# Tuning a nanobody against a cupin type-2 domain-containing protein

A tryptophan, following two closely spaced histidines in a loop, is the most distinctive residue of this site. The target is a cupin type-2 domain-containing protein, and the binder is a 121-residue nanobody.

Target sequence: MIVRRVAEVQEEEITEEGAKGVKKRVLLGPEEGVPNFVMRYFTVSPGGVTPLHSHPWEHEIYILEGKGEVFCGGEREGVEEGAAVFIPPDVLHQIRNTGKSSLQLLCLIPLR

Starting nanobody: QVQLQESGGGLVQAGGSLRLSCAASGTTFSINTMGWYRQAPGKEREFVAAIGSGGDTEYADSVKGRFTISRDNAKNTVYLQMNSLKPEDTAVYYCAVQEYRDYDYGDDYYWGQGTQVTVSS

In silico complex, binder last:
């Protein structure tokens, strides 16, 4: 059994083109021996945005705190604490912080 | 090695049209996001349009309704049809590919050399 607390995990700033104010933590990944999926923790500052991109795998996202807008496949949906989001493979997506405080979320992707 | 070659830029009158092309090699084109960005003198590079591997599209607000991005996976080519051009569209236009590297890193961006678009009033 492995238990990691968010404060124990190294935070990395996302500097990818189009991203603004985004930090990532890999809470549980290959280094912890996970076999099927990776659990990542994201913090998006007010006015921040994740990269606009698509991949051949899905995202499963849970909003821990704050308010945002999810762009996915030409659709836009407001999300808040307690929202669960499924983003299909191969679809353009981006998450924007639409609130005045930090937007915090968990993001699961398949291990590749 | 990823290589991107833009073409189709030039000088055009306001209200005119141009079609940009970008041929890609050295990447698995069909699974990657393709995009167009632009940079005017003294300004930061800005997003123009993107097309996902599944064919869905997104545009900057400033170009919605005027520009159309499309892709031809058989030719490894992405296009930008630019209609109703304005002087403020004057910039160097860059083709980009976003390649997924790893869950630990963001996507890698690869850029072409750019093609100049000049819109005169």
């Amino acid at each position: 059994m492995i238990v990691r607390r968010v404060a124990e995990v190294q935070e990395e700033e996302i500097t990818e083109e189009g991203a603004k104010g985004v930090k990532k933590r890999v809470l549980l990944g290959p280094e912890e021996g996970v076999p099927n999926f990776v659990m990542r923790y994201f913090t998006v500052s007010p006015g921040g945005v994740t990269p606009l991109h698509s991949h051949p795998w899905e995202h499963e996202i849970y909003i821990l705190e704050g308010k945002g807008e999810v762009f996915c496949g030409g659709e836009r949906e407001g999300v808040e604490e307690g929202a669960a989001v499924f983003i299909p493979p191969d679809v353009l997506h981006q998450i924007r912080n639409t609130g005045k405080s930090s937007l915090q979320l968990l993001c699961l992707i398949p291990l590749r | 090695q990823v290589q991107l070659q833009e073409s189709g830029g030039g000088l055009v009158q306001a209200g005119g049209s141009l079609r940009l092309s970008c041929a890609a090699s050295g990447t698995t084109f069909s699974i990657n996001t393709m995009g167009w960005y632009r940079q005017a003198p003294g300004k930061e590079r800005e997003f123009v349009a993107a097309i996902g591997s599944g064919g869905d599209t997104e545009y900057a607000d400033s170009v919605k309704g005027r520009f159309t991005i499309s892709r031809d996976n058989a030719k490894n080519t992405v296009y930008l049809q630019m209609n109703s051009l304005k002087p403020e569209d004057t910039a160097v236009y860059y083709c980009a590919v976003q390649e997924y590297r790893d869950y630990d890193y963001g996507d890698d961006y690869y850029w072409g050399q750019g093609t100049q678009v000049t819109v005169s009033s």

All structures and outcomes here come from computational prediction, and real binding may differ. Numbering is sequential along each chain, with no antibody scheme. Each step edits the nanobody and is compared with the current lead, the best design so far.

## Step 1: Gly52 to Trp

Gly52, in CDR2, barely reaches the target's Ser54 and Leu92. Changing it to Trp greatly weakens predicted binding. No reliable pose emerges, probably because an indole ring needs far more room than glycine leaves.

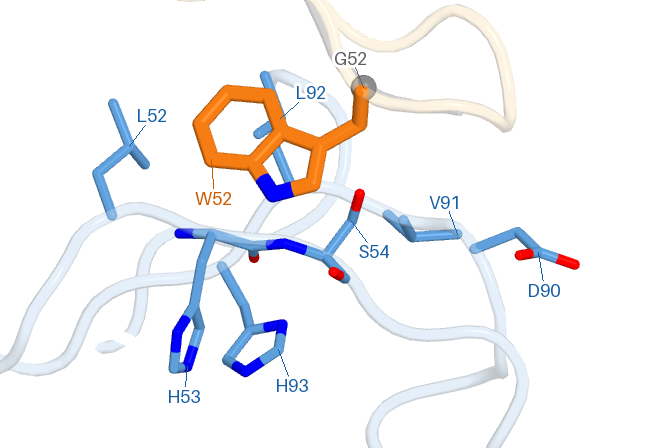
Gly52 to Trp, laid onto the earlier pose near target Ser54 and Leu92, with the old side chain gray, the new one orange and target residues blue. Here and below, any dashes link polar atoms that lie close in one sampled model; the text follows the consensus of the predictions, so the two can differ.

## Step 2: Asp56 to Ile

Asp56, also in CDR2, rests against target Gly73, Val91 and Leu92 and hydrogen bonds to the Leu92 backbone. With Ile in its place, modelled binding is much weaker than for the current lead. The complex has no dependable pose. Although the neighbors are greasy, the backbone bond may matter more, and an Ile side chain cannot make it.

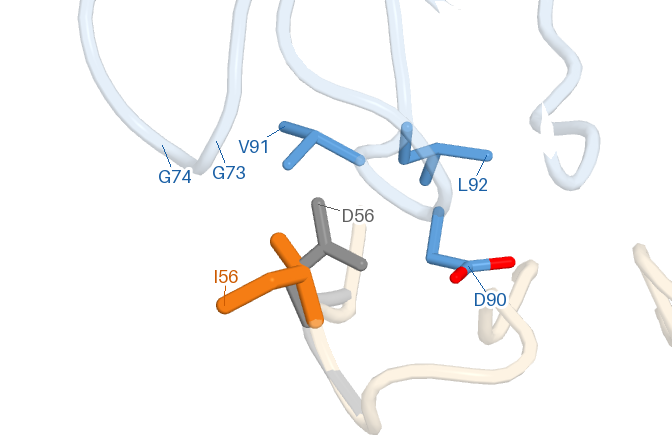
Asp56 to Ile, beside target Gly73, Val91 and Leu92.

## Step 3: Ser53 to Asp

Ser53 in CDR2 hydrogen bonds to target Asp90 and, through its backbone, to target Ser54. If it became Asp, binding would be expected to suffer. The placement turns uncertain, plausibly because the new carboxylate repels Asp90.

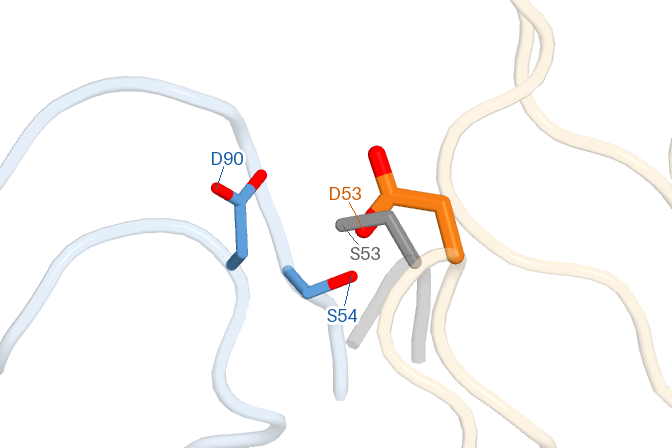
Ser53 to Asp, near target Ser54 and Asp90.

## Step 4: Asp107 to Thr

Asp107 in CDR3 touches and hydrogen bonds to target Glu16 and His53, with its negative charge close to that of Glu16. The Thr variant is predicted to enhance affinity and becomes the current lead.

Thr107 keeps contact and a hydrogen bond with Glu16, so relief of repulsion is a likely reason. The loop also shifts: the binder's Tyr103 leaves target Pro30 and Val38, while its Tyr105 settles against target Trp57 and Ile109 and bonds to the Pro110 backbone.

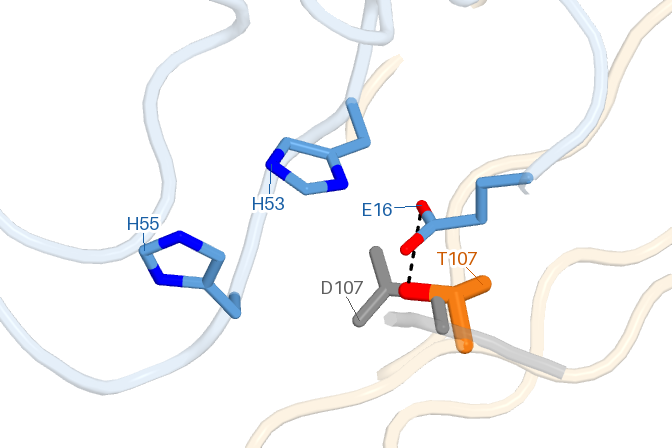
Asp107 to Thr, with target Glu16, His53 and His55.

## Step 5: Gly52 to Asp

Gly52 still only grazes target Ser54 and Leu92. The Asp variant should bind less tightly than the current lead, by prediction. Asp52 touches Leu92 and bonds to its backbone, but the binder's Asp56 loses its own bond there and its contact with target Val91. The new side chain seems to displace a useful neighbor.

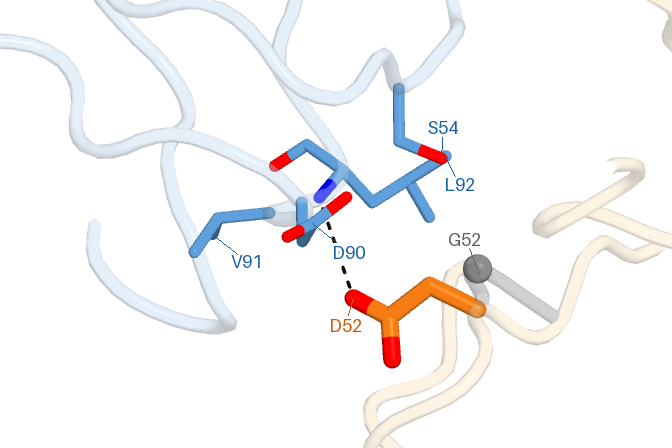
Gly52 to Asp, among target Ser54, Asp90, Val91 and Leu92.

## Step 6: Asp56 to Gly

In the current lead, Asp56 lies against target Val91 and Leu92 and bonds to the Leu92 backbone. Changing it to Gly sharply weakens computed binding, leaving no trustworthy pose. Gly and Ile both lack a polar side chain, which points to that bond as an anchor.

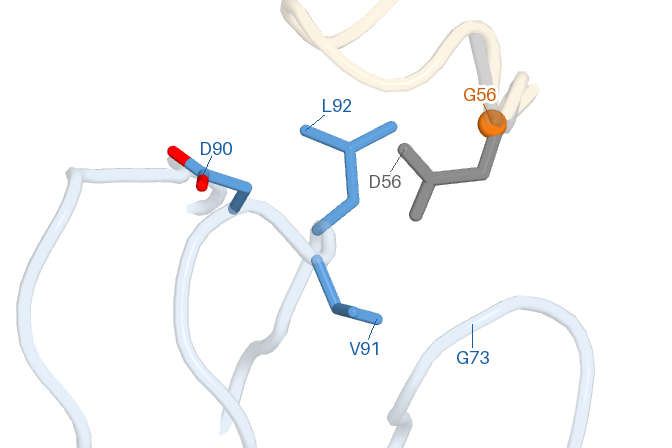
Asp56 to Gly, laid onto the earlier pose beside target Val91 and Leu92.

## Step 7: Glu58 to Val and Tyr109 to Arg

Glu58 in CDR2 contacts target Leu52 and Phe71 and forms a salt bridge with Arg76. Tyr109 in CDR3 lies along target Glu16 and Glu17, bonding to the Glu17 backbone. With Val and Arg in place, predicted binding is far weaker, and no convincing pose is found. Losing the salt bridge or the ring could be responsible, and the pair cannot be separated.

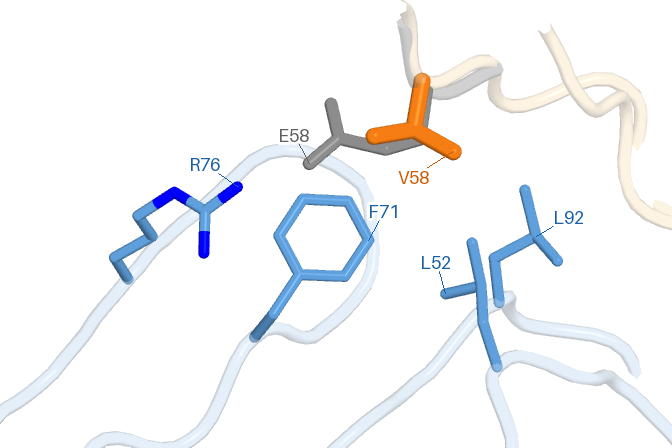
Glu58 to Val, near target Leu52, Phe71 and Arg76.

## Step 8: Ala50 to Trp

Ala50 in CDR2 just brushes target Leu52 and Leu92. If it became Trp, binding would probably be severely compromised in the model. The nanobody has no reliable placement, suggesting that the ring overfills the space by these leucines.

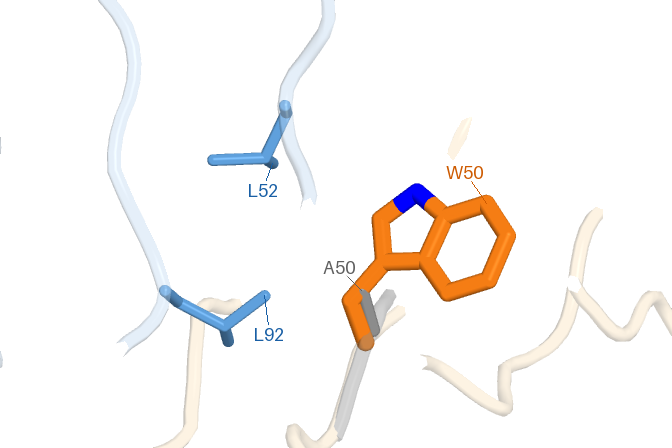
Ala50 to Trp, with target Leu52 and Leu92.

## Step 9: Tyr105 to Glu and Thr107 to Leu

Tyr105 in CDR3 contacts target Val38, Trp57, Ile109 and Arg112 and bonds to the backbones of Pro110 and Arg112. Thr107 touches and hydrogen bonds to target Glu16. Together, the edits are predicted to reduce affinity.

Leu107 lies against Glu16 and His53, with a backbone bond to Glu16, but Glu105 hardly reaches the target. The binder's Asp102 also loses its salt bridge to Arg112. Removing the tyrosine looks costly, though neither edit is isolated.

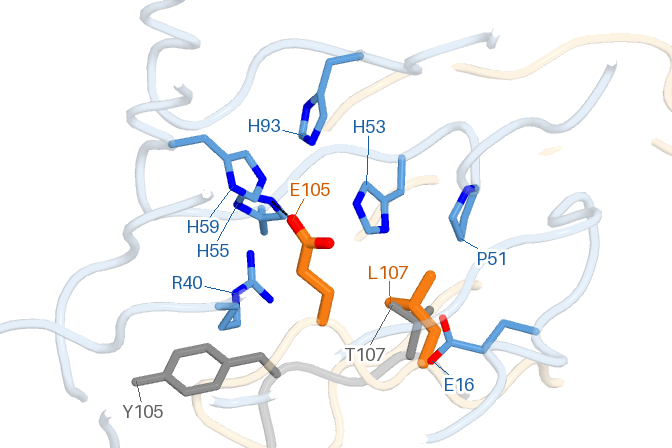
Tyr105 to Glu and Thr107 to Leu, near target Glu16, Arg40 and His53.

## Step 10: Thr57 to Val and Tyr109 to Asn

Thr57 in CDR2 skims target Phe71 and Leu92, while Tyr109 covers target Glu16 and Glu17. This variant is expected to bind less tightly than the current lead. Val57 remains marginal, and Asn109 touches only Glu17, without the backbone bond. Asn may be too short to span both glutamates, although Val57 could contribute to the loss.

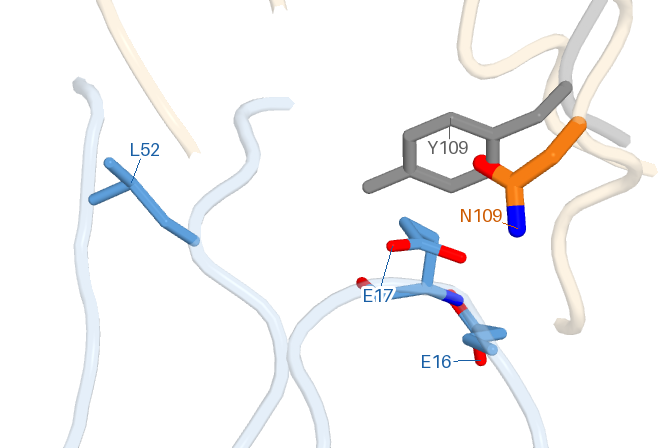
Tyr109 to Asn, beside target Glu16 and Glu17.

## Step 11: Gly52 to Leu

Gly52 makes only glancing contact with target Ser54 and Leu92. Leu here greatly weakens predicted binding. It gains little contact itself, and the binder's Thr33 and Ser53 lose hydrogen bonds to the target's Ser54 backbone and Asp90, respectively. As with Trp and Asp, crowding is the likely problem.

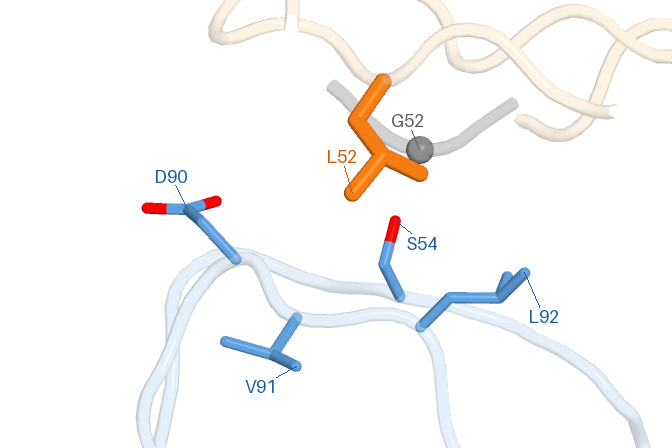
Gly52 to Leu, among target Ser54, Asp90, Val91 and Leu92.

## Step 12: Thr107 to Val

Thr107 sits against target Glu16 and hydrogen bonds to it. With Val in place, modelled binding is about the same, so Thr stays. Val107 touches Glu16 and His53 without that bond. This suggests that the gain in step 4 owes more to removing a charge than to adding a hydroxyl.

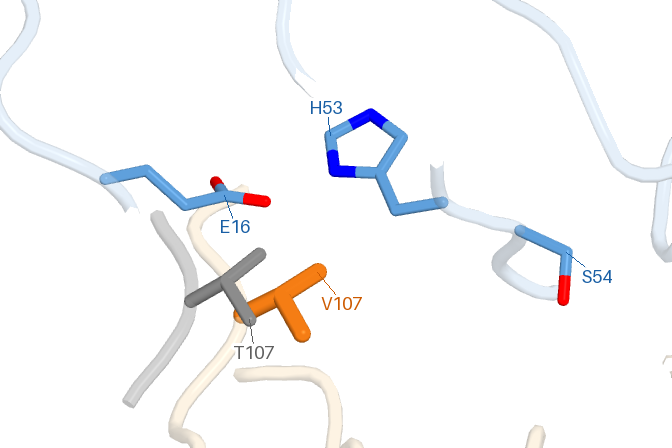
Thr107 to Val, with target Glu16 and His53.

## Step 13: Thr33 to Asn and Ser53 to Arg

Thr33 in CDR1 bonds to the side chain and backbone of target Ser54, and the binder's Ser53 bonds to target Asp90. If both edits were made, predicted binding would be compromised. Asn33 touches target Leu92 instead, and Arg53 finds no lasting partner, even with Asp90 nearby. The lost hydrogen bonds may explain this, but either edit could be responsible.

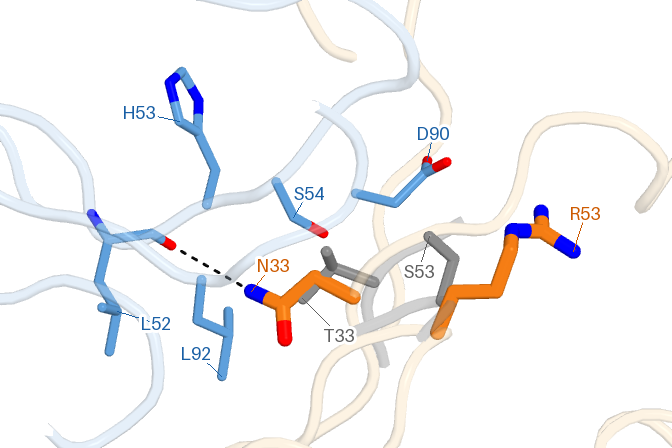
Thr33 to Asn and Ser53 to Arg, near target Ser54, Asp90 and Leu92.

## Step 14: Gly54 to Ile

Gly54 in CDR2 is only just in contact with target Asp90. The Ile variant raises computed affinity and becomes the current lead.

Ile54 nestles against target Val91, and this hydrophobic contact is the likely benefit. The binder's Thr33 also gains contact with target Leu92, and its Tyr109 bonds to target Glu16. The bond from binder Ser53 to Asp90 disappears, so it seems dispensable.

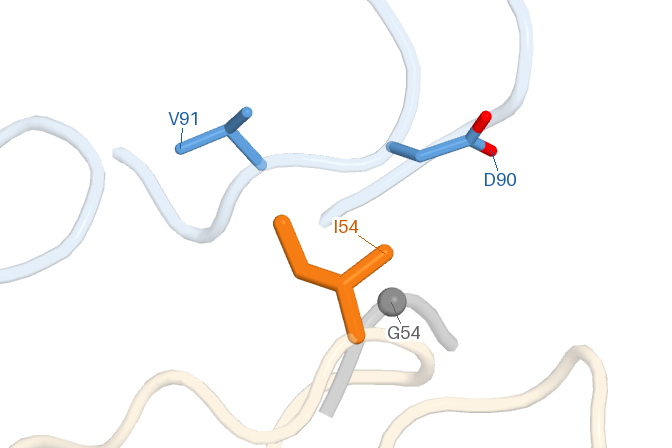
Gly54 to Ile, beside target Asp90 and Val91.

## Step 15: Tyr100 to Met

Tyr100 in CDR3 rests on target His55, Pro56 and Trp57. The Met variant is predicted to bind much less tightly than the current lead. Met100 keeps His55 and Trp57 but misses Pro56. The binder also loses the salt bridge from its Arg45 to target Glu17 and the bond from its Gln98 to the target's Leu52 backbone. A flat ring probably seats better on this ring-rich loop than a flexible chain.

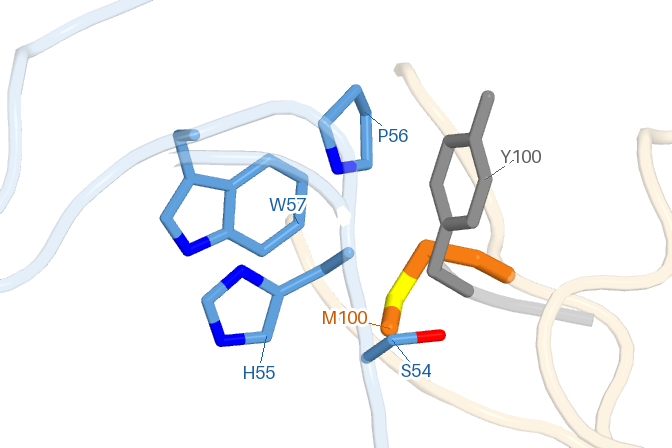
Tyr100 to Met, against target His55, Pro56 and Trp57.

## Step 16: Gln98 to Tyr

Gln98 in CDR3 touches target His53 and bonds to the backbone of target Leu52. Changing it to Tyr weakens modelled binding. Tyr98 contacts both residues but makes no such bond, so extra bulk apparently cannot replace a well-placed amide.

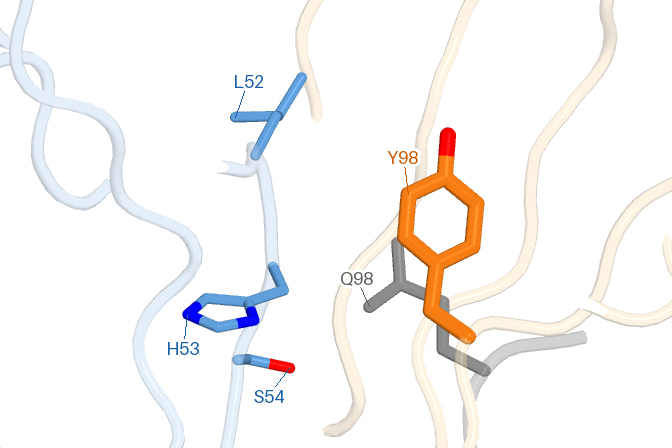
Gln98 to Tyr, with target Leu52 and His53.

## Step 17: Glu58 to Met and Tyr105 to Met

Glu58 touches target Leu52 and Phe71 and pairs with Arg76. Tyr105 contacts target Trp57, Ile109 and Arg112, with bonds to the target backbone. With both methionines in place, predicted binding is weaker.

Met58 keeps the hydrophobic contacts without the salt bridge, and Met105 has no stable contact. A new salt bridge from binder Asp104 to target Lys24 does not appear to compensate. Either edit, or both, could explain the drop.

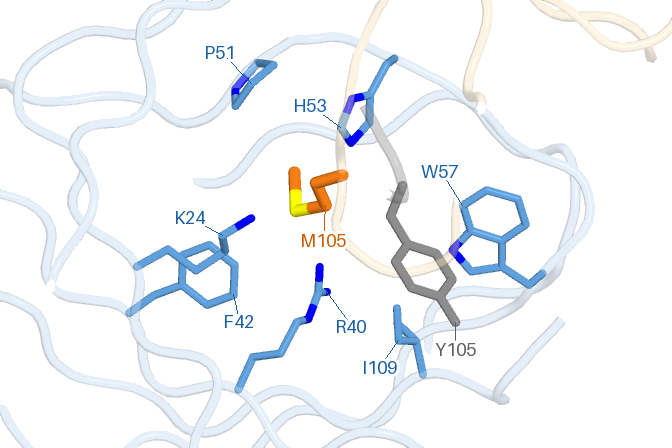
Tyr105 to Met, near target Arg40, Trp57 and Ile109.

## Step 18: Ala50 to Leu and Tyr100 to Trp

Ala50 scarcely meets target Leu52 and Leu92, while Tyr100 lies on target His55, Pro56 and Trp57. If both edits were made, binding would be expected to improve, and this variant becomes the current lead.

Leu50 now presses against Leu52, and Trp100 keeps the tyrosine's partners. Leu may fill a gap too small for Trp, while the indole at position 100 may cover its loop more fully. Neither edit can be credited alone.

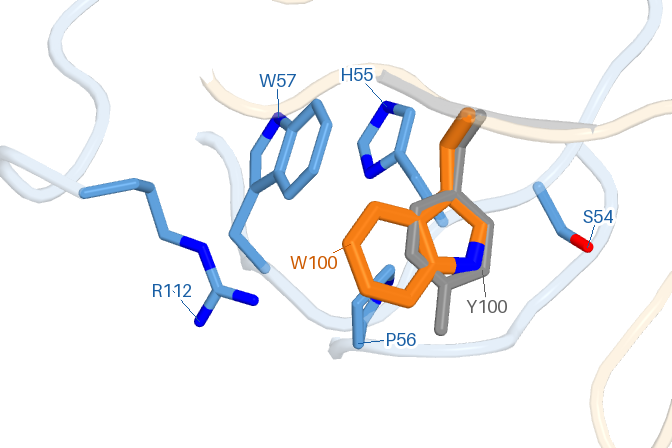
Tyr100 to Trp, against target His55, Pro56 and Trp57.

## Step 19: Tyr109 to His

Tyr109 lies along target Glu16 and Glu17 and now hydrogen bonds to Glu16. The His variant is predicted to reduce affinity sharply. His109 touches both glutamates but loses the bond. Elsewhere, binder Asp102 parts from target Arg112, and binder Tyr105 from target Trp57. The longer tyrosine may help hold CDR3 in position, though the local change does not fully explain so large a loss.

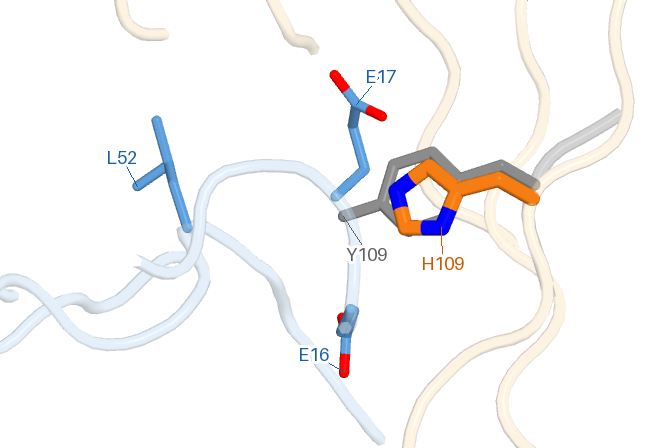
Tyr109 to His, beside target Glu16 and Glu17.

## What this target wants from a binder

The best design comes from step 18 and carries Ala50 to Leu, Gly54 to Ile, Tyr100 to Trp and Asp107 to Thr. Its modelled interface is confident, and its predicted binding is far better than at the start.

Final nanobody: QVQLQESGGGLVQAGGSLRLSCAASGTTFSINTMGWYRQAPGKEREFVALIGSIGDTEYADSVKGRFTISRDNAKNTVYLQMNSLKPEDTAVYYCAVQEWRDYDYGTDYYWGQGTQVTVSS

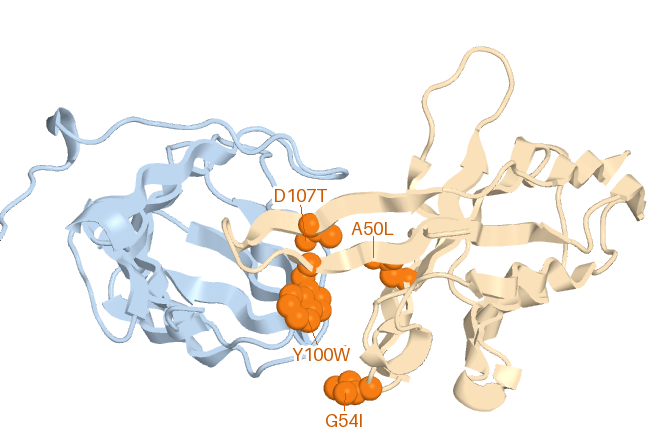
The final complex, with the target pale blue, the binder pale orange and side chains that differ from the start as orange spheres.

In CDR3, the predictions favor an aromatic ring at position 100 against the target's His55, Pro56 and Trp57, and Gln98 bonded to the target's Leu52 backbone. Beside target Glu16, they favor a small uncharged residue at 107, Thr or Val, and Tyr at 109. Tyr105, by target Trp57, Ile109 and Arg112, also looks worth keeping, although it is only changed in paired edits.

In CDR2, they favor Gly at 52, Ile at 54 against target Val91, and Asp56 bonded to the target's Leu92 backbone. Paired edits give more tentative support to Leu50 against target Leu52, Glu58 opposite target Arg76, and CDR1's Thr33 at target Ser54.

The predictions disfavor added bulk at binder position 52, Trp at 50, and Asp at 53 or 107, where it faces target acids. They also disfavor trading the polar anchors at 56 and 98 for extra packing, or the ring at 100 for a flexible chain.